Shaping a helical minibinder against a Paenibacillaceae glutaredoxin

A proline, its ring exposed where a loop turns into a helix, is the landmark of this site on a glutaredoxin from Paenibacillaceae. Beyond it runs a largely nonpolar helical face, bordered by loops that offer polar side chains and backbone groups. The binder is a miniprotein of 94 residues in three helices. Every structure and outcome described here is a model's prediction, and none comes from an experiment.

Target sequence: MTLSAKVEVFVDGSPRCEDVVRQVKELACSKCEVIVYNLNDPISIANMANKASDYGIENFPAVTINGKLVEIDKLKNVKASHS

Starting binder: NEEEEEEAILEIFLEFIKEVIKEIVEVVRIFREKGENKEKKKEEAKEIEKDLKKRLDILEKLAKKVGEEDKEELKEVKNEIKGLGKIVKMILKN

Computed backbone of the complex, before any changes:
Amino acid sequence: MTLSAKVEVFVDGSPRCEDVVRQVKELACSKCEVIVYNLNDPISIANMANKASDYGIENFPAVTINGKLVEIDKLKNVKASHS
Amino acid sequence: NEEEEEEAILEIFLEFIKEVIKEIVEVVRIFREKGENKEKKKEEAKEIEKDLKKRLDILEKLAKKVGEEDKEELKEVKNEIKGLGKIVKMILKN
């Protein structure tokens, strides 16, 4: 059985958001799908609008795994504790 | 009939959403471009937010007039309109 996750990253294109995208792509498993929604893309905005209320997104950047918000500080700590 | 009215109203909502997304893209471009001071960019974004609030208010009133029929397409459009409002609010926070 193959375990995979849908990881969605919601960003405004600022340098801080770019760092978060990089971190998510480094942490994501090889079978995970990583999708980045950026405010500079109309298609991304439509996707964000459809998901923002359902996922409870209130700030950029935001990361969800299978539709559930993940604390970004937790992402950084995962790598630290693994070492 | 009711189906034709609902389809016409849905089309109006979809066109409105298309225009709102164009405005958001423009706001984001303005905030990202090098140029004038940040205060001028904030004023332009506030004008777009004001326009968005008026349009969203009109759409919500129209959606209530369509009634209690829970067509999946209308529910998705209402959710998208709400999401667009949140996105604008998030842009203005920065």

On the binder's first helix, Ile21 and Val25 meet that proline, target Pro42, while Val28 and Arg32 face the neighboring loops. On its third helix, Leu84 and Ile87 cover target Ala49, Met90 lies along the target loop from Ile57 to Phe60, and Ile91 touches target Leu39. Each candidate makes one or two swaps in the working design, the best binder so far, and is compared with it.

The first candidate combines I21V and I87V, and it scores below the starting design. Binder Ile21 rests against target Pro42, Ile45 and Ala46, and binder Ile87 against target Met48 and Ala49. With both shortened by one carbon, the binder cannot be placed with confidence. Thinner nonpolar packing is a likely cause, though neither swap can be singled out.

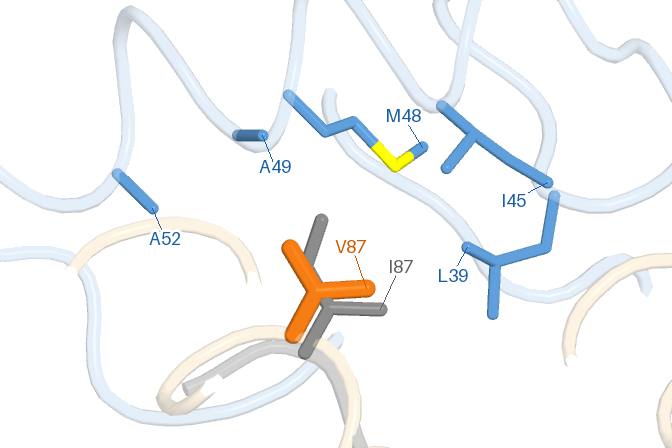
I87V, with the old side chain in gray, the new one in orange, and target Leu39, Ile45, Met48, Ala49 and Ala52 in blue. Dashes in these pictures mark polar contacts in a single prediction; the text follows the consensus of the predictions, so the two can differ.

V28N scores above the starting design. On the first helix, valine leans on target Leu39 and Asn40. Asparagine keeps the leucine contact and forms a hydrogen bond to the backbone of target Asp12, while binder Val25 picks up target Asn40. The gain plausibly comes from a compact amide pairing with loop backbone, which valine cannot do. This candidate becomes the working design.

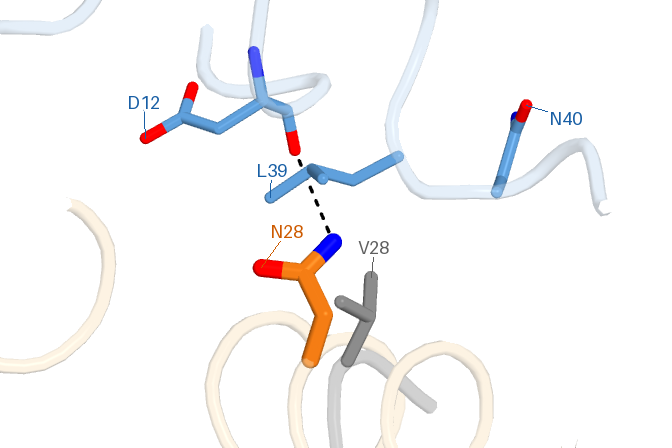
V28N beside target Asp12, Leu39 and Asn40.

With V25F and R32I, the next candidate scores far below the working design. Before the swaps, binder Val25 sits against target Asn40 and Pro42, and binder Arg32 forms a salt bridge with target Asp12 and touches Ser14 on the same loop. Afterward no reliable complex emerges. The ring may be too bulky, or isoleucine may suit the polar loop poorly.

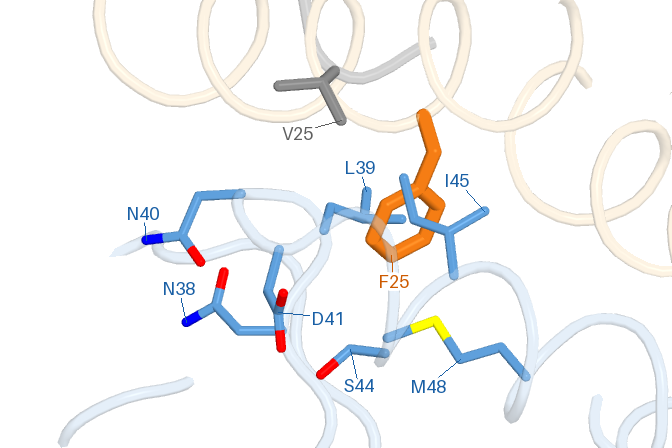
V25F laid onto the earlier design's pose, near target Leu39, Asn40, Asp41 and Ile45.

K41A together with K86I scores above the working design. Binder position 41, on the second helix, has no lasting target contact in either form. On the third helix, Lys86 touches target Ala52, bonds to the backbone of target Ile57 and pairs with target Glu58. Isoleucine gives up those polar links and settles against target Ala52 and Ser53, while binder Val25 loses target Asn40. Nonpolar packing may serve better here than an exposed salt bridge, although the swaps are not tested apart. Both carry forward.

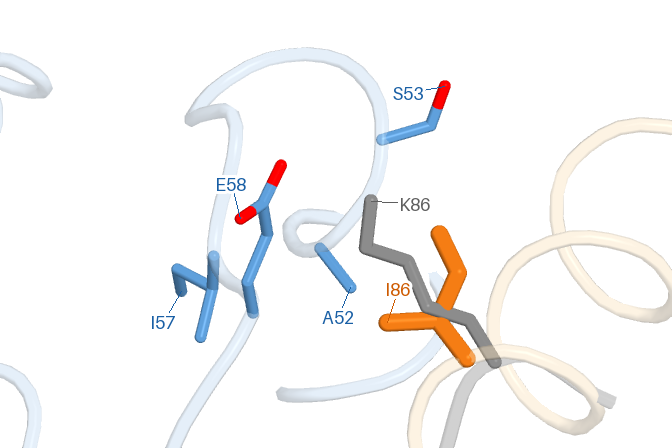
K86I among target Ala52, Ser53, Ile57 and Glu58.

V25K alone scores far below the working design. Valine touches target Pro42, and lysine reaches both that proline and target Asn40, so the contacts do not explain the drop. One possibility is that the charged group is partly shielded from water without finding a partner.

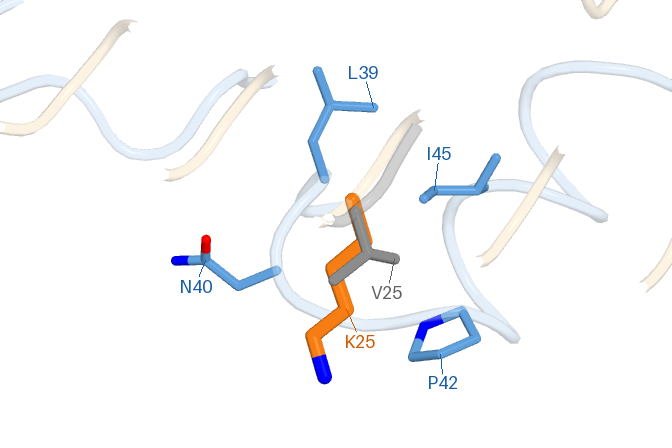
V25K near target Leu39, Asn40, Pro42 and Ile45.

Pairing V25M with E80Q gives a candidate that scores above the working design. Methionine extends valine's contact with target Pro42 to target Asn40 and Ile45, although binder Ile24 loosens its hold on the latter. On the third helix, Glu80 only grazes the target, whereas glutamine lies against target Asn50. A flexible, uncharged chain seems to suit the surface around the proline, but either swap could supply the gain. Both are kept.

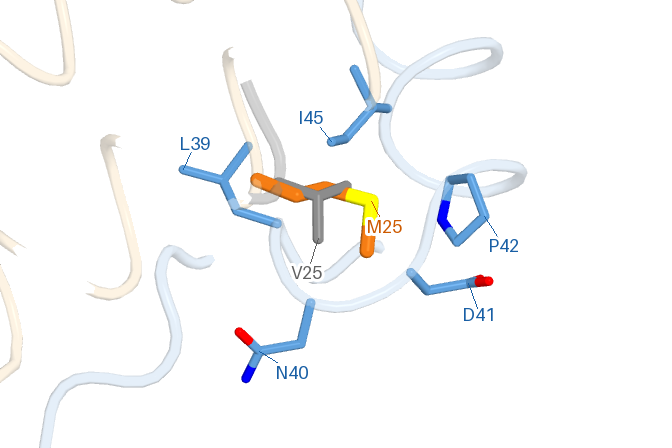
V25M with target Leu39, Asn40, Asp41, Pro42 and Ile45.

The candidate carrying G83M and K93S scores far below the working design. On the third helix, Gly83 just brushes target Ala49, and Lys93 hydrogen-bonds to the backbone of target Glu58. The variant has no dependable docked arrangement. Methionine may wedge apart closely approaching helices, and serine may be too short to reach the loop.

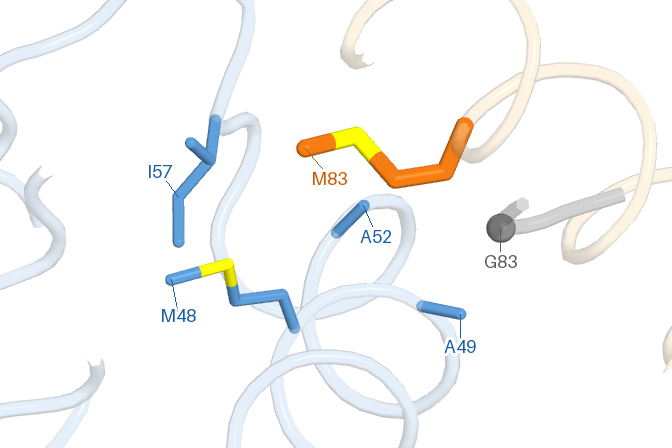
G83M facing target Met48, Ala49, Ala52 and Ile57.

I24T scores below the working design. Isoleucine on the first helix skims target Ile45, while threonine makes no persistent contact, and binder Gln80 gains one with target Ala49. These small changes explain little. Threonine's polarity or lower helix propensity may unsettle the edge of the nonpolar patch.

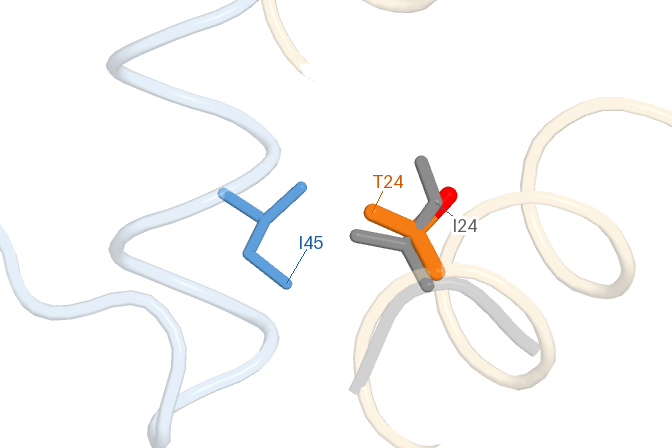
I24T beside target Ile45.

Making N28Y and K93A together puts the candidate far below the working design. Tyrosine retains asparagine's contacts with target Leu39 and the Asp12 backbone, presses against that aspartate and adds a bond to the backbone of target Gly13. Binder Gln80 also gains a hydrogen bond to target Asn50. Alanine, however, loses lysine's link to target Glu58. That loss, or the cost of accommodating a ring, may outweigh the added contacts.

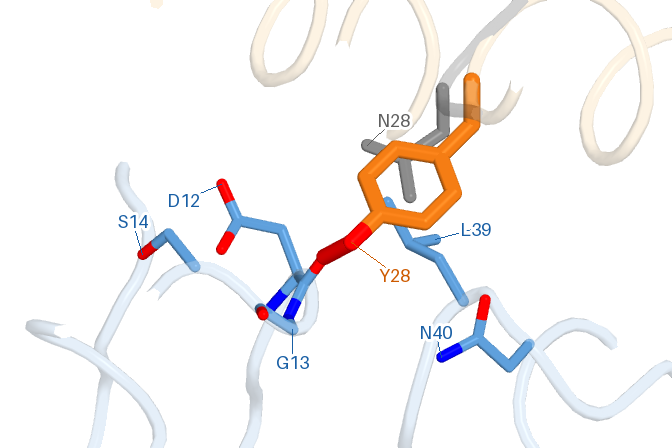
N28Y among target Asp12, Gly13, Ser14, Leu39 and Asn40.

E23Q with E43K scores about level with the working design, which stays as it is. These positions, on the binder's first and second helices, do not engage the target before or after. Removing negative charge there appears to matter little.

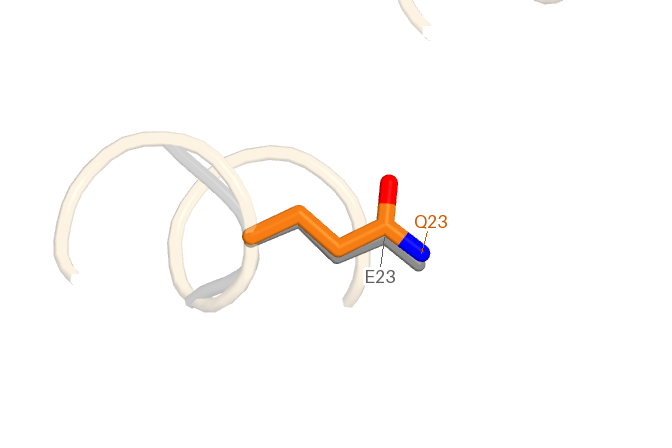
E23Q, with no target residue near enough to draw.

For I58R, the score is essentially unchanged, and the swap is not kept. Binder position 58 lies on the second helix, where neither isoleucine nor arginine holds a target contact. That probably explains why so large a chemical change is tolerated.

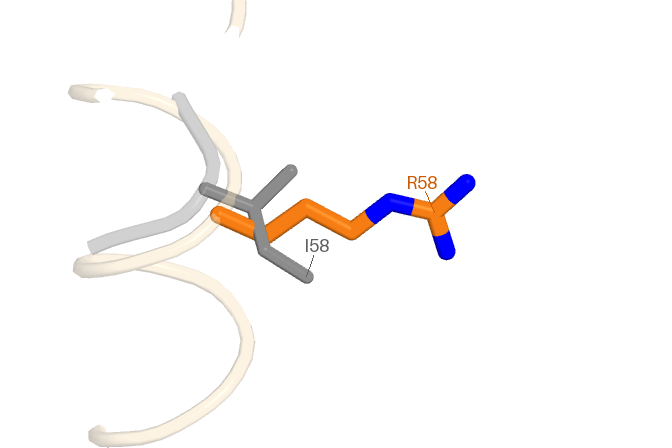
I58R, with no target residue in drawing range.

R32Q and R55A together score on a par with the working design. Binder Arg32 by now only grazes target Asp12 and Ser14, and glutamine settles against the serine. Binder position 55, on the second helix, stays clear of the target. A positive charge seems dispensable at both places, but neither swap is adopted.

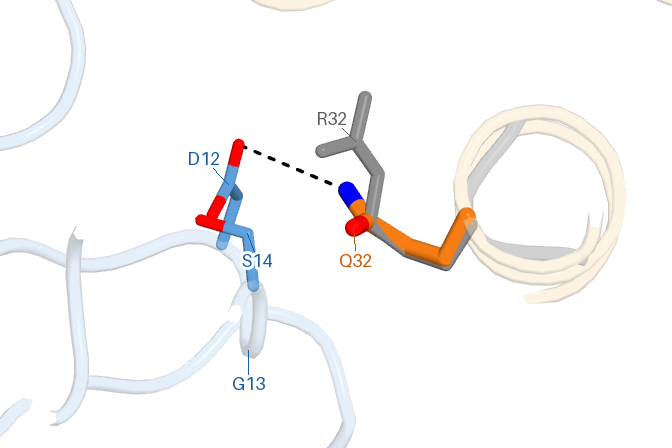
R32Q beside target Asp12, Gly13 and Ser14.

A candidate with N28F and R32K scores far below the working design. Phenylalanine lies against target Asp12 and Leu39 but lacks asparagine's hydrogen bond to the backbone, and lysine loses arginine's faint contact with the loop. The missing bond is a reasonable suspect. So is bulk, since tyrosine keeps the bond and its candidate also falls, though neither ring is tested alone.

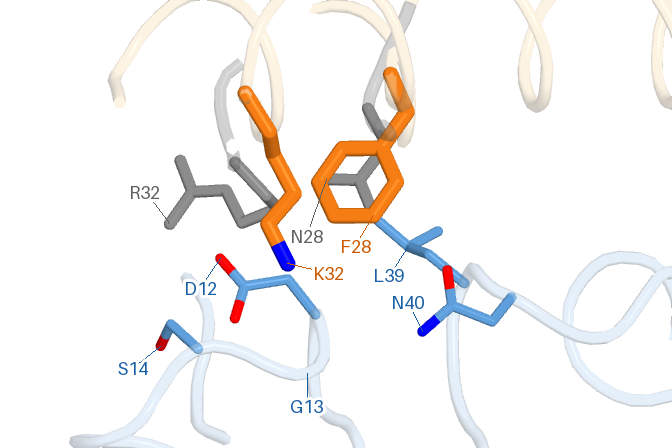
N28F and R32K with target Asp12, Gly13, Ser14, Leu39 and Asn40.

I86A combined with I87V scores below the working design. Where binder Ile86 covers target Ala52 and Ser53, alanine scarcely reaches the former. Valine at binder position 87 keeps target Met48 but loses target Ala49. Binder Lys93 also trades its bond to the backbone of target Glu58 for a salt bridge with that residue. The shorter side chains probably leave the target helix too thinly covered.

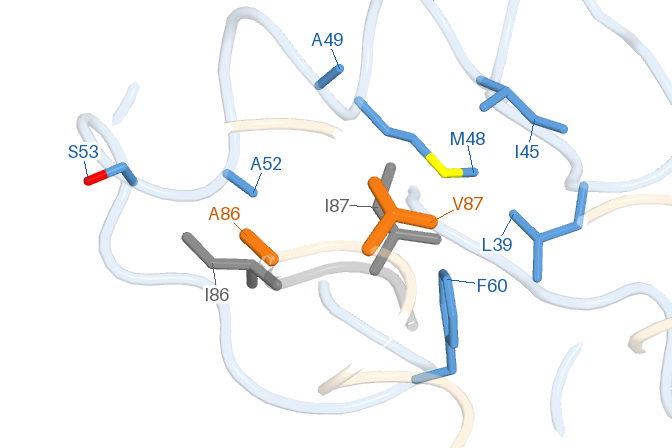
I87V and I86A opposite target Met48, Ala49, Ala52 and Ser53.

With R32Q and I87T, the score drops below that of the working design. Glutamine again meets target Ser14. Threonine replaces isoleucine's firm packing on target Met48 and Ala49 with glancing contacts to these and to target Leu39 and Phe60. Since R32Q is tolerated in its other pairing, the likelier cause is a smaller, more polar residue in nonpolar surroundings.

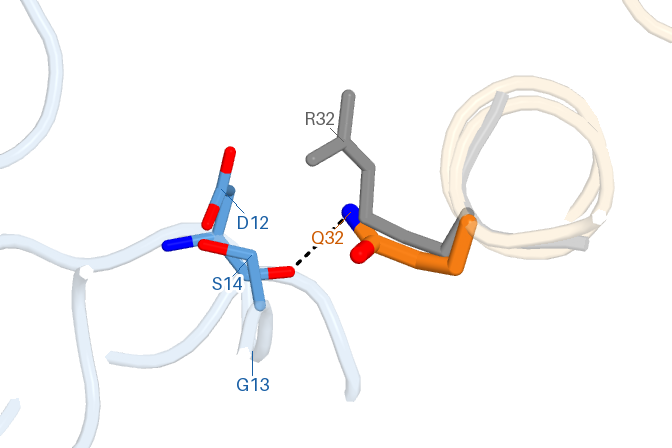
R32Q near target Asp12, Gly13 and Ser14.

I24L scores about the same as the working design and is set aside. Leucine, like threonine, loses the light touch on target Ile45, yet here there is no evident cost. This suggests that nonpolar character or helix stability matters more at binder position 24 than the contact itself.

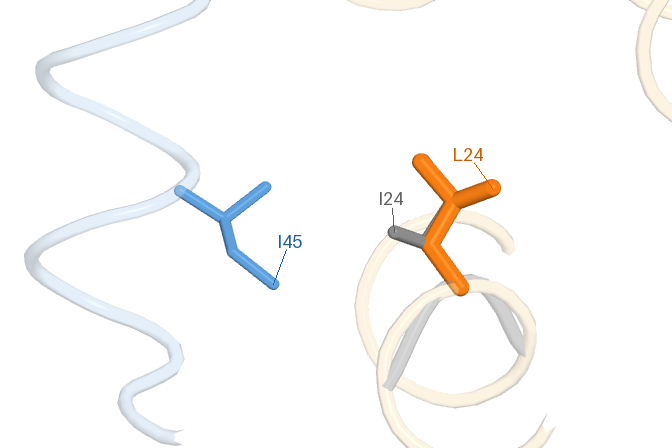
I24L next to target Ile45.

Q80D and K93R leave the score roughly where it is. Aspartate hydrogen-bonds to target Asn50, on which glutamine rests, and arginine preserves lysine's bond to the backbone of target Glu58. Both third-helix positions keep their partners, which may account for the even result. The working design is retained.

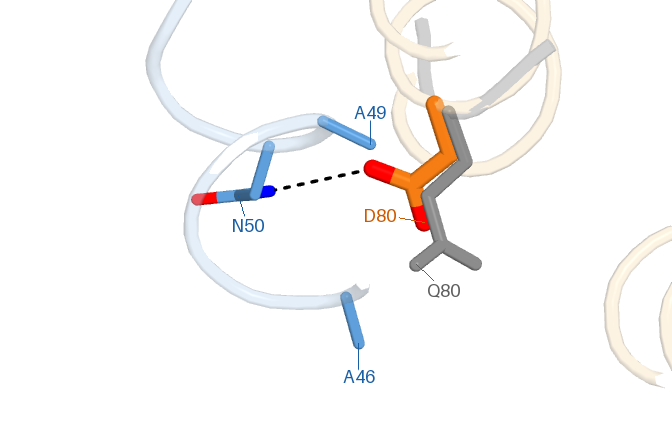
Q80D with target Ala46, Ala49 and Asn50.

E69K plus E72K scores close to the working design, and the pair is not carried forward. Binder position 69 lies in a loop and position 72 on the third helix, both without stable target contacts before or after. Reversing their charges seems to go unfelt at the interface.

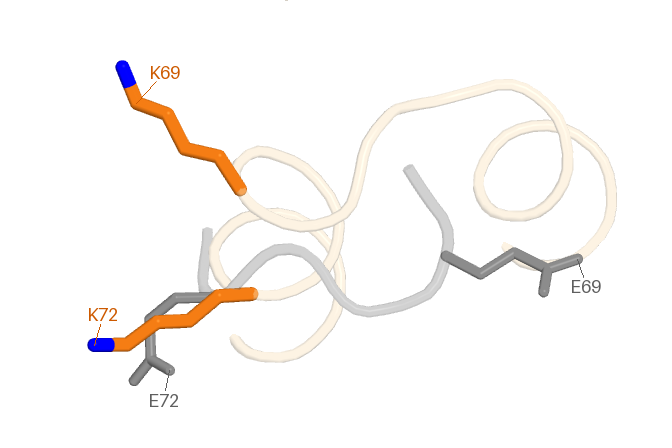
E69K and E72K, with the old binder laid onto the new pose and no target residue close enough to draw.

The best design overall carries V25M, V28N, K41A, E80Q and K86I. It scores far above the starting design, and its interface is predicted with confidence.

Final binder: NEEEEEEAILEIFLEFIKEVIKEIMEVNRIFREKGENKEKAKEEAKEIEKDLKKRLDILEKLAKKVGEEDKEELKEVKNQIKGLGIIVKMILKN

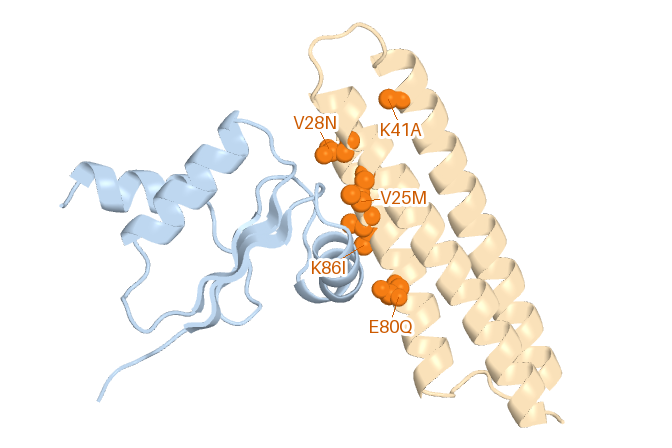
The whole final complex, with the target in pale blue, the binder in pale orange and the side chains that differ from the start as orange spheres.

Against this glutaredoxin, the predictions favor a nonpolar center built from the binder's first and third helices. Binder Ile21 and Met25 cover target Pro42 and Ile45, while binder Leu84, Ile86 and Ile87 cover the target helix from Met48 to Ser53. Binder Met90 follows the target loop from Ile57 to Phe60, and binder Ile91 meets target Leu39, although positions 84, 90 and 91 are never varied.

At the rim, they favor hydrogen bonds to the target's backbone: a compact amide at binder position 28 for target Asp12, and a long donor such as lysine or arginine at position 93 for target Glu58. Binder Asn79 adds a bond to the backbone of target Asn50, beside a polar residue at position 80. Binder position 24 does best with isoleucine or leucine, and charge changes away from the interface offer little.

The clearest thing to avoid is lysine at binder position 25, followed by threonine at 24. On the less certain evidence of paired swaps, the predictions also disfavor aromatic rings at 25 and 28, bulk in place of Gly83, and shorter side chains at 21, 86, 87 and 93.